The starting design is a nanobody that sits against the helices and adjoining loops of a four-helix bundle protein from Spirosoma. All structures and changes in binding here come from computation, not measurement.

Target sequence: MEAHNFRELNVWQLARGLVKDIYGLTARFSASERFGLTSQLRRATVSVPSNIAEGSGRSDKDFVRFLAISLSSAYEVETQLILACDLQFVHQAEVEKLIANVQEIQRMIYGLQRKLTRGFLHSLWLPLPILSRTFGRYGIFLLTSFFFPPN

Starting binder: QVQLQESGGGLVQAGGSLRLSCATSTHSFSSSVRAWFRQAPGKEREFVAVLSWSSGSADYANSVKNRFTISRDNAKNTVYLQMNSLKPEDTAVYYCAADPRYRGGKYTSDADNWGQGTQVTVSS

Backbone model:
Amino acid sequence: MEAHNFRELNVWQLARGLVKDIYGLTARFSASERFGLTSQLRRATVSVPSNIAEGSGRSDKDFVRFLAISLSSAYEVETQLILACDLQFVHQAEVEKLIANVQEIQRMIYGLQRKLTRGFLHSLWLPLPILSRTFGRYGIFLLTSFFFPPN
Amino acid sequence: QVQLQESGGGLVQAGGSLRLSCATSTHSFSSSVRAWFRQAPGKEREFVAVLSWSSGSADYANSVKNRFTISRDNAKNTVYLQMNSLKPEDTAVYYCAADPRYRGGKYTSDADNWGQGTQVTVSS
Repeated sequence: MEAHNFRELNVWQLARGLVKDIYGLTARFSASERFGLTSQLRRATVSVPSNIAEGSGRSDKDFVRFLAISLSSAYEVETQLILACDLQFVHQAEVEKLIANVQEIQRMIYGLQRKLTRGFLHSLWLPLPILSRTFGRYGIFLLTSFFFPPN
Repeated sequence: QVQLQESGGGLVQAGGSLRLSCATSTHSFSSSVRAWFRQAPGKEREFVAVLSWSSGSADYANSVKNRFTISRDNAKNTVYLQMNSLKPEDTAVYYCAADPRYRGGKYTSDADNWGQGTQVTVSS
């Protein structure tokens, strides 16, 4: 399955909502933060759904790589929301659900990466009788070691 | 544009209780808050309480802590302010606000969306 309809992905829909929420929140920041934390938060947040969409049009292997970029941006968003509270730009009541939503997105990105990795390995996995005839018993062990590293 | 309409104000004796209501338009953001402010004659509008719409978390001005409770009814899109142990110094026009600005560790009266206000008068 090469092309994904990214609009049907739950994680992309949640990331859409996150962008709307972050723009709403940062619109209340002081104008002095226009090029500071406002700009940084908005950039990191837009990157989350953007990389999901871009990766969805690529091979599953490339999609996993783009999801890694998206996940990194989602960690950046969480960090910057915590910093906004630390700097008293927002009250904790304004961000606690938003942080929980960002963490949900992080978990969903990670889960999707794992699903695509297992799907890639399953598509390469031949039935054991065929693989056993081609490579013998030791060949099957080498293939499983190659695709399932210790980490 | 957020719509806000307060009700429930009136005259009450010191020590009494009153519940204010604020009918509000539907919320669409996880960061959305609703707040109560009040303005006594000759004074600036001051923060009273805030509620996160999504989480239900609340905070209060020190002068009303443990006496006032902010809450919501999602089905009715309504925010409440339960005011107990009322004092004459609680006399003011009470305003509902959407998403007031947070500056220097406190909510300011700098908000674009306000209700028209409801008068609370506490007699001694």

Residues are numbered sequentially along each chain, not by an antibody scheme. The binder's CDR1 lies against target Asp21, Leu25 and their neighbors, while CDR2 meets the target between His91 and Lys97. CDR3 reaches target Arg28, the Gln88–His91 loop and Glu94. Every edit is to the binder, and each mutant is compared with its parent, the best design so far.

## Positions 29, 59 and 106

Q: Briefly: Phe29→Asn/Asp59→Trp/Lys106→Glu and binding?

A: The edits are predicted to improve it, and this mutant becomes the parent. In CDR2, Asp59 hydrogen-bonds to target His91, whereas Trp59 trades that bond for broader packing across His91, Gln92 and Ala93. Asn29 keeps target Asp21 but loses Lys20, and position 106 has no lasting contact either way. The added aromatic surface may explain the gain, though no edit is isolated.

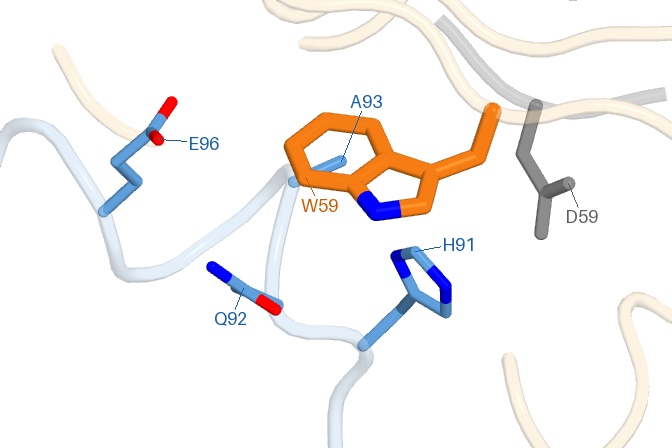
Asp59→Trp beside target His91, Gln92, Ala93 and Glu96, with the old side chain gray, the new one orange and target residues blue. These views use one predicted model apiece and draw its polar contacts as dashes; a bond that most other predictions lack is treated as absent in the text.

## Positions 29 and 105

Q: True or false: compared with the parent, Asn29→Arg/Gly105→Ser changes binding very little.

A: False; predicted binding deteriorates sharply. Asn29 rests on target Asp21, but Arg29 only grazes Gly24, and binder Ser30 loses hydrogen bonds to target Asp21 and Asn101. Position 105 still just brushes target Gln88. The long arginine may unsettle CDR1, although the serine could contribute.

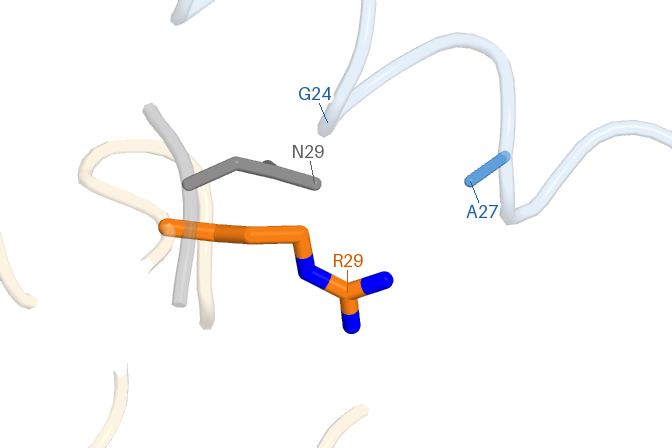
Asn29→Arg near target Gly24 and Ala27, with the old binder laid onto the new pose.

## Positions 32 and 107

Q: What is the expected binding outcome of Ser32→Asp/Tyr107→Trp?

A: Probably improved binding, so both edits are carried forward. In CDR3, Trp107 packs against target His91 and Glu94 as tyrosine does, without the hydrogen bond to Glu94. Asp32 lightly touches target Arg28, where serine has no stable partner. The larger ring, the acid near the arginine, or both may help.

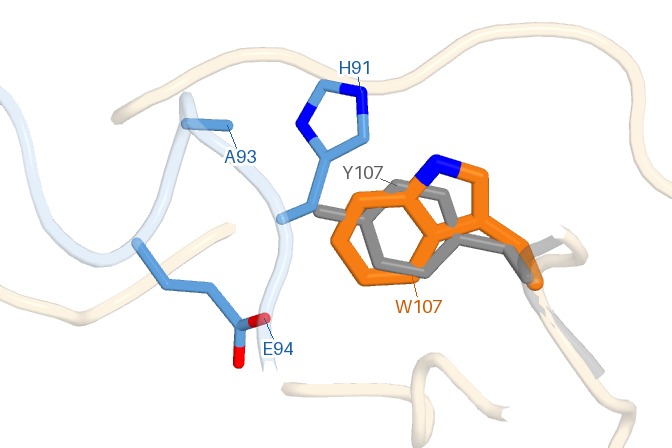
Tyr107→Trp beside target His91, Ala93 and Glu94.

## Positions 52, 102 and 105

Q: Would Ser52→Ile/Tyr102→Arg/Gly105→Ser make the binder better?

A: Probably not; it looks far worse, and no reliable pose is predicted. In the parent, Ser52 hydrogen-bonds to the backbone of target Ala93, Tyr102 lies on target Gln88, Val90 and His91, and Gly105 skims Gln88. Isoleucine cannot make that side-chain bond and arginine lacks the ring, so either could matter.

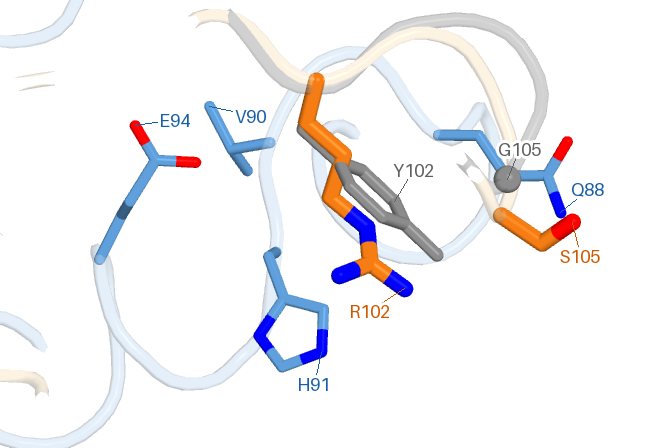
Tyr102→Arg/Gly105→Ser laid onto the parent's pose near target Gln88, Val90, His91 and Glu94.

## Position 33

Q: Does the Val33→Ile mutant bind the target more tightly than the parent?

A: No; predicted binding is much weaker. Both side chains sit on target Ala93 and Glu94. Some contacts appear elsewhere, but binder Asn29 loses its packing on target Asp21 and Ser30 its hydrogen bonds there. This suggests a snug site where one extra carbon nudges CDR1 out of place.

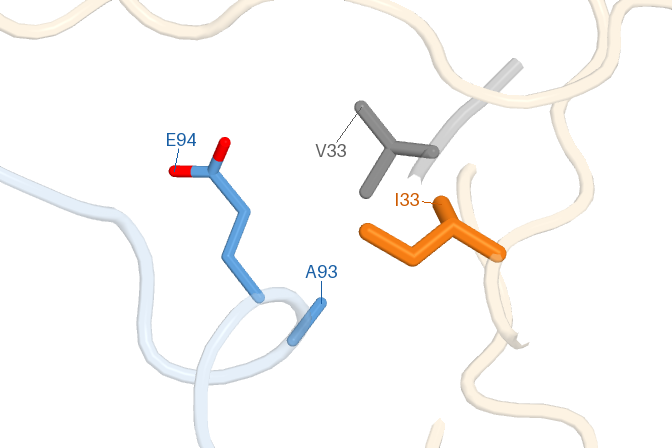
Val33→Ile against target Ala93 and Glu94.

## Position 52

Q: In short, what is the expected effect of Ser52→Lys on binding?

A: It is expected to diminish binding greatly, leaving no dependable pose. Serine fits against target Ala93 and bonds to its backbone. Despite the target's nearby glutamates, lysine probably lacks room, which could also apply to the earlier isoleucine.

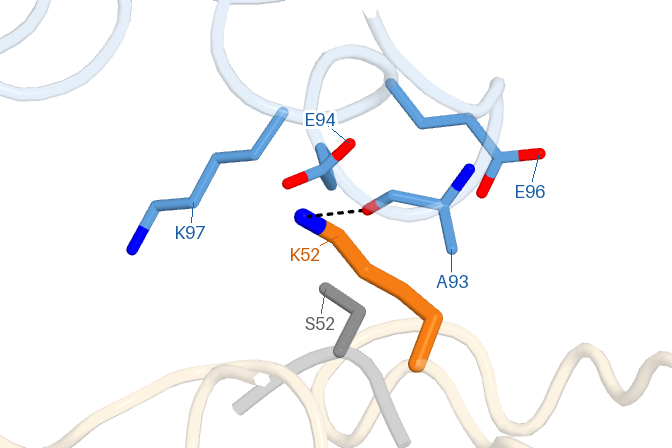
Ser52→Lys near target Ala93, Glu94, Glu96 and Lys97.

## Positions 59 and 104

Q: Briefly: Trp59→Thr/Gly104→Tyr and binding?

A: The pair is predicted to impair it severely, and placement becomes uncertain. Threonine is too small to cover target His91, Gln92 and Ala93 as tryptophan does. Tyrosine adds bulk where Gly104 only brushes target Gln88. Either edit could be responsible.

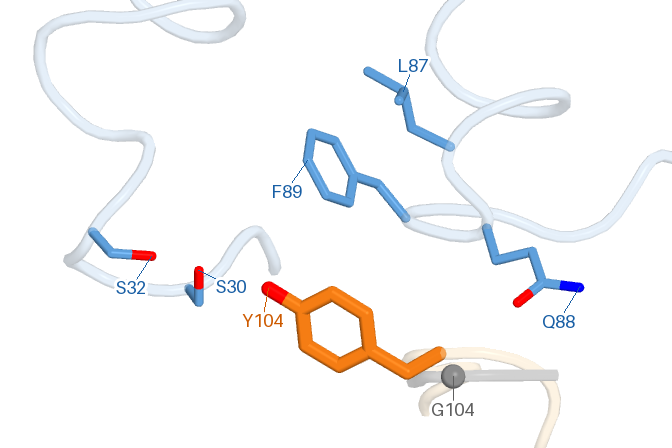
Gly104→Tyr near target Ser30, Ser32, Leu87, Gln88 and Phe89.

## Positions 59 and 105

Q: True or false: Trp59→Ser/Gly105→Asn leaves binding close to the parent's.

A: False; computed binding falls steeply, with no trustworthy pose. Serine removes the ring that spans target His91 to Ala93, while asparagine replaces a flexible glycine beside target Gln88. Lost packing is plausible, but so is strain in CDR3.

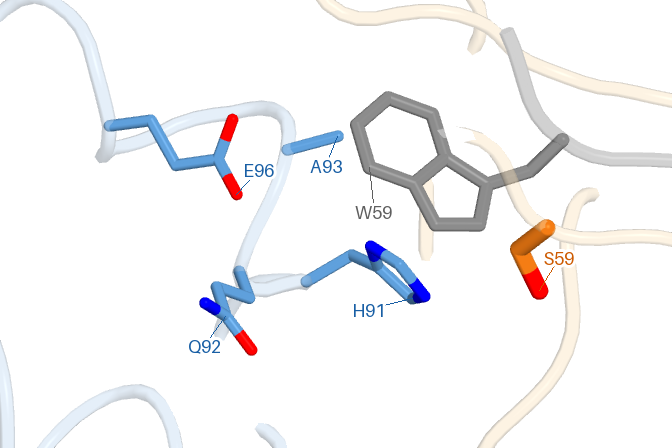
Trp59→Ser beside target His91, Gln92, Ala93 and Glu96.

## Position 99

Q: What is the expected binding outcome of Asp99→Tyr?

A: Probably greatly diminished binding, with no convincing pose. In the parent's CDR3, Asp99 packs against target Arg28 and forms a salt bridge with it. Tyrosine both removes the charge and adds a large ring, and this mutant cannot separate those effects.

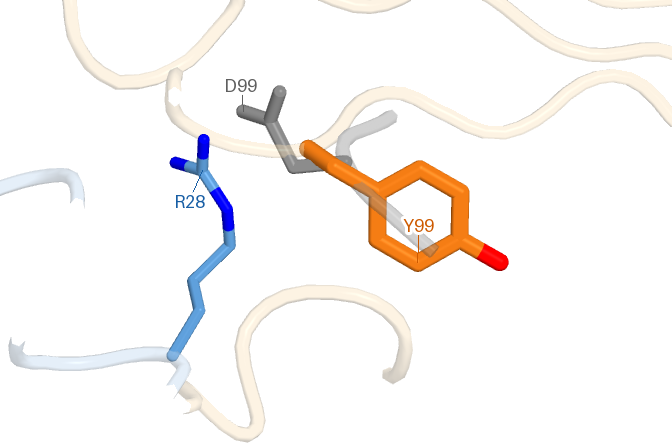
Asp99→Tyr laid onto the parent's pose beside target Arg28.

## Positions 103, 104 and 107

Q: Would Arg103→Glu/Gly104→Tyr/Trp107→Glu make the binder better?

A: Probably not; the prediction is far worse, and the binder docks differently. Arg103 gives up its hydrogen bond to the backbone of target Arg28, and Trp107 its packing on target His91 and Glu94. Instead, Glu103 pairs with target Arg107, Glu107 pairs with target Arg114 and Arg118, and Tyr104 finds no steady partner. Salt bridges elsewhere apparently do not replace the original fit.

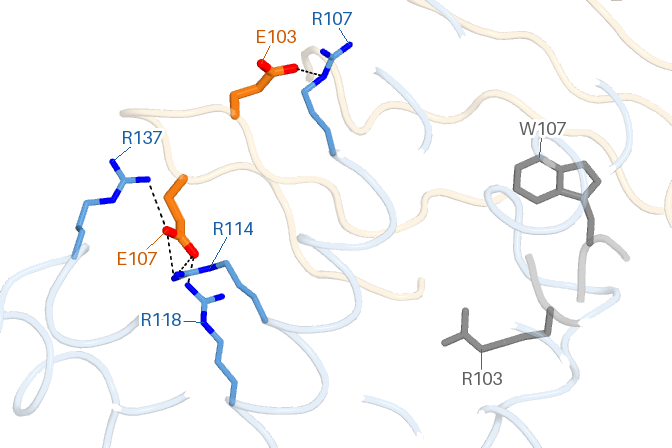
Arg103→Glu/Trp107→Glu near target Arg107, Arg114, Arg118 and Arg137, with the old binder laid onto the new pose.

## Position 107

Q: Does the Trp107→Asn mutant bind more tightly than the parent?

A: No; modelled binding is much weaker. Asparagine holds no lasting contact, and the pose changes. Because this edit stands alone, it suggests that a ring against target His91 and Glu94, whether tyrosine or tryptophan, helps anchor the binder.

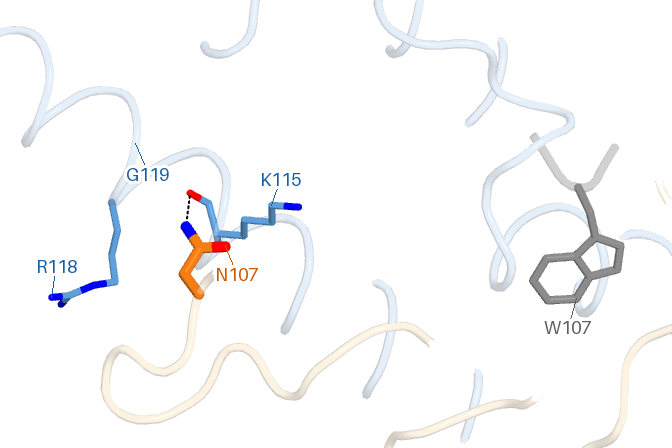
Trp107→Asn near target Lys115, Arg118 and Gly119, with the old binder laid onto the new pose.

## Positions 54 and 59

Q: In short, what is the expected effect of Ser54→Pro/Trp59→Arg?

A: It is expected to diminish binding greatly, and no pose is secure. Ser54 lies against target Lys97, and proline may distort CDR2 there. Arginine is large, but may not reproduce tryptophan's broad packing over target His91 to Ala93. Their shares of the loss are unknown.

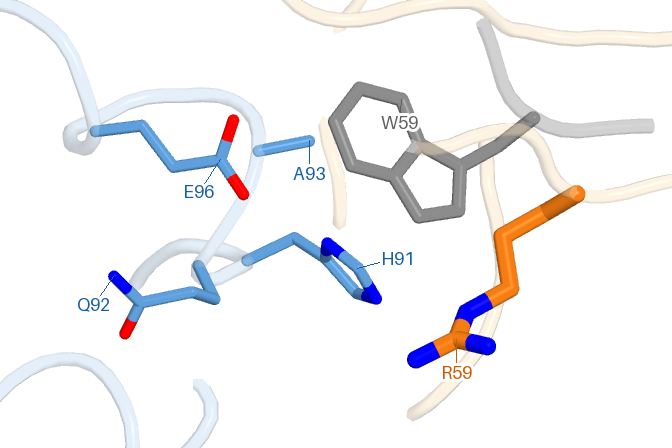
Trp59→Arg beside target His91, Gln92, Ala93 and Glu96.

## Positions 31, 99 and 103

Q: Briefly: Ser31→Ile/Asp99→Asn/Arg103→Asp and binding?

A: The combination is predicted to impair it. Ile31 keeps target Leu25 but loses Leu98 and serine's hydrogen bonds to Arg28. Asn99 exchanges the salt bridge to target Arg28 for a hydrogen bond involving the backbone. Asp103 loses arginine's bond to the Arg28 backbone and only skims target Ser30 and Gln88. CDR1's hold on target Asp21 also changes, so no single cause stands out.

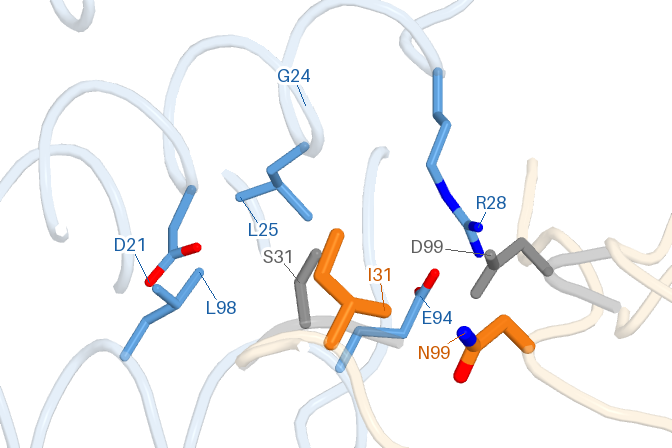
Ser31→Ile/Asp99→Asn near target Asp21, Gly24, Leu25, Arg28, Glu94 and Leu98.

## Positions 32, 99 and 105

Q: True or false: Asp32→Asn/Asp99→Tyr/Gly105→Tyr changes binding very little.

A: False; predicted binding deteriorates badly, and the pose is unresolved. Both acids near target Arg28 disappear, and a ring replaces the glycine beside target Gln88. Asp99→Tyr is already very damaging alone, so this says little about the other edits.

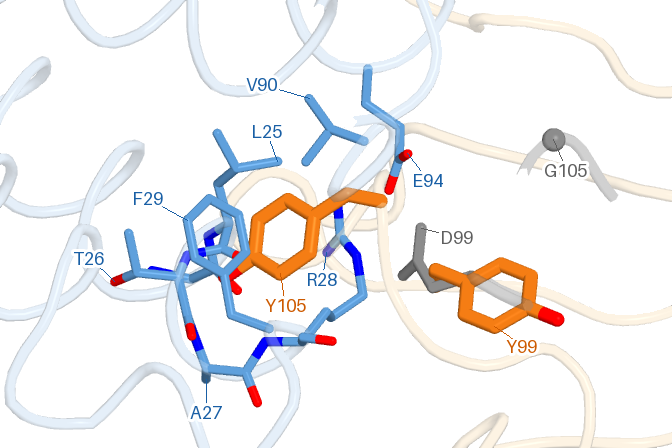
Gly105→Tyr/Asp99→Tyr laid onto the parent's pose near target Gly24 to Phe29, Val90 and Glu94.

## Position 99 again

Q: What is the expected binding outcome of Asp99→Asn alone?

A: Probably improved binding, making this the new parent. Asparagine stays against target Arg28 without the salt bridge, while binder Ser30 loses contact with target Leu98. These contacts do not explain the gain. Set beside tyrosine, the result suggests that size matters more here than charge. It also points to Ile31 or Asp103 as the trouble in the earlier mutant carrying Asn99.

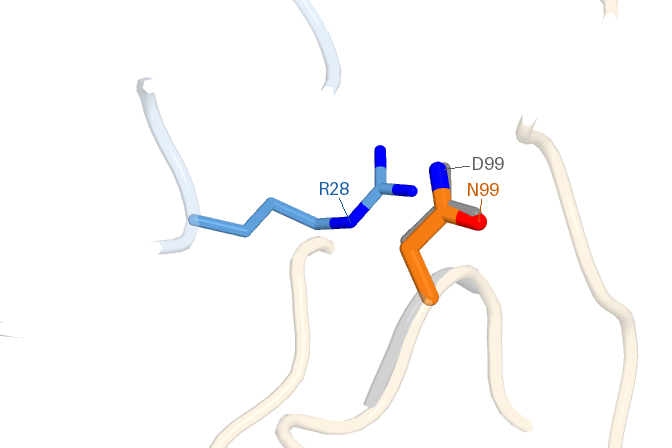
Asp99→Asn beside target Arg28.

## Positions 55, 102 and 105

Q: Would Ser55→Gly/Tyr102→Ser/Gly105→Ala make the binder better?

A: Probably not; it looks far worse in the prediction. Gly55 loses serine's hydrogen bond to target Glu96. Ser102 bonds to target Arg28, His91 and Glu94 but gives up tyrosine's packing on Gln88 and Val90. Ala105 touches target Gln88 without glycine's backbone bond. The pose shifts and CDR1 loses bonds to target Asp21, losses that the new polar contacts apparently cannot offset.

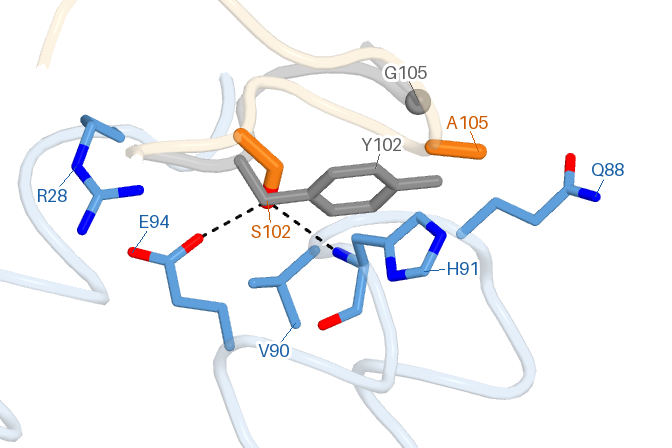
Tyr102→Ser/Gly105→Ala near target Arg28, Gln88, Val90, His91 and Glu94, with the old binder laid onto the new pose.

## What the target wants

The best design carries Phe29→Asn/Ser32→Asp/Asp59→Trp/Asp99→Asn/Lys106→Glu/Tyr107→Trp. It is predicted to bind far better than the start, with a confidently modelled interface.

Its sequence: QVQLQESGGGLVQAGGSLRLSCATSTHSNSSDVRAWFRQAPGKEREFVAVLSWSSGSAWYANSVKNRFTISRDNAKNTVYLQMNSLKPEDTAVYYCAANPRYRGGEWTSDADNWGQGTQVTVSS

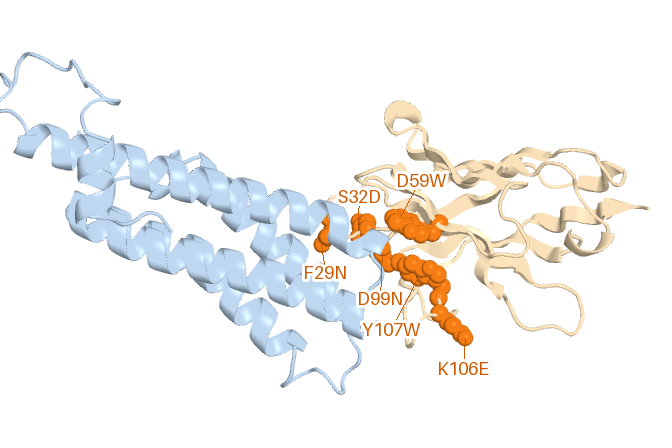
The whole final complex, with the target pale blue, the binder pale orange and side chains that differ from the start as orange spheres.

The predictions favor aromatic side chains around target His91: binder Trp59, Tyr102 and Trp107. The evidence is most direct at 107, since the other two were only edited in combination. They also favor compact residues at close-fitting sites: Val33 and Ser52 against target Ala93, and Asn99 against target Arg28.

Small polar binder residues complete the interface, with Asn29 and Ser30 bonding to target Asp21, Ser31 to Arg28, and Ser55 and Ser57 to Glu96. Binder Arg103 holds the backbone of target Arg28. Glycine looks safest at binder positions 104 and 105, though neither was tested alone.

The predictions argue against adding bulk at 33, 52 or 99, removing the rings around target His91, or loosening CDR1 from target Asp21 in exchange for new contacts elsewhere.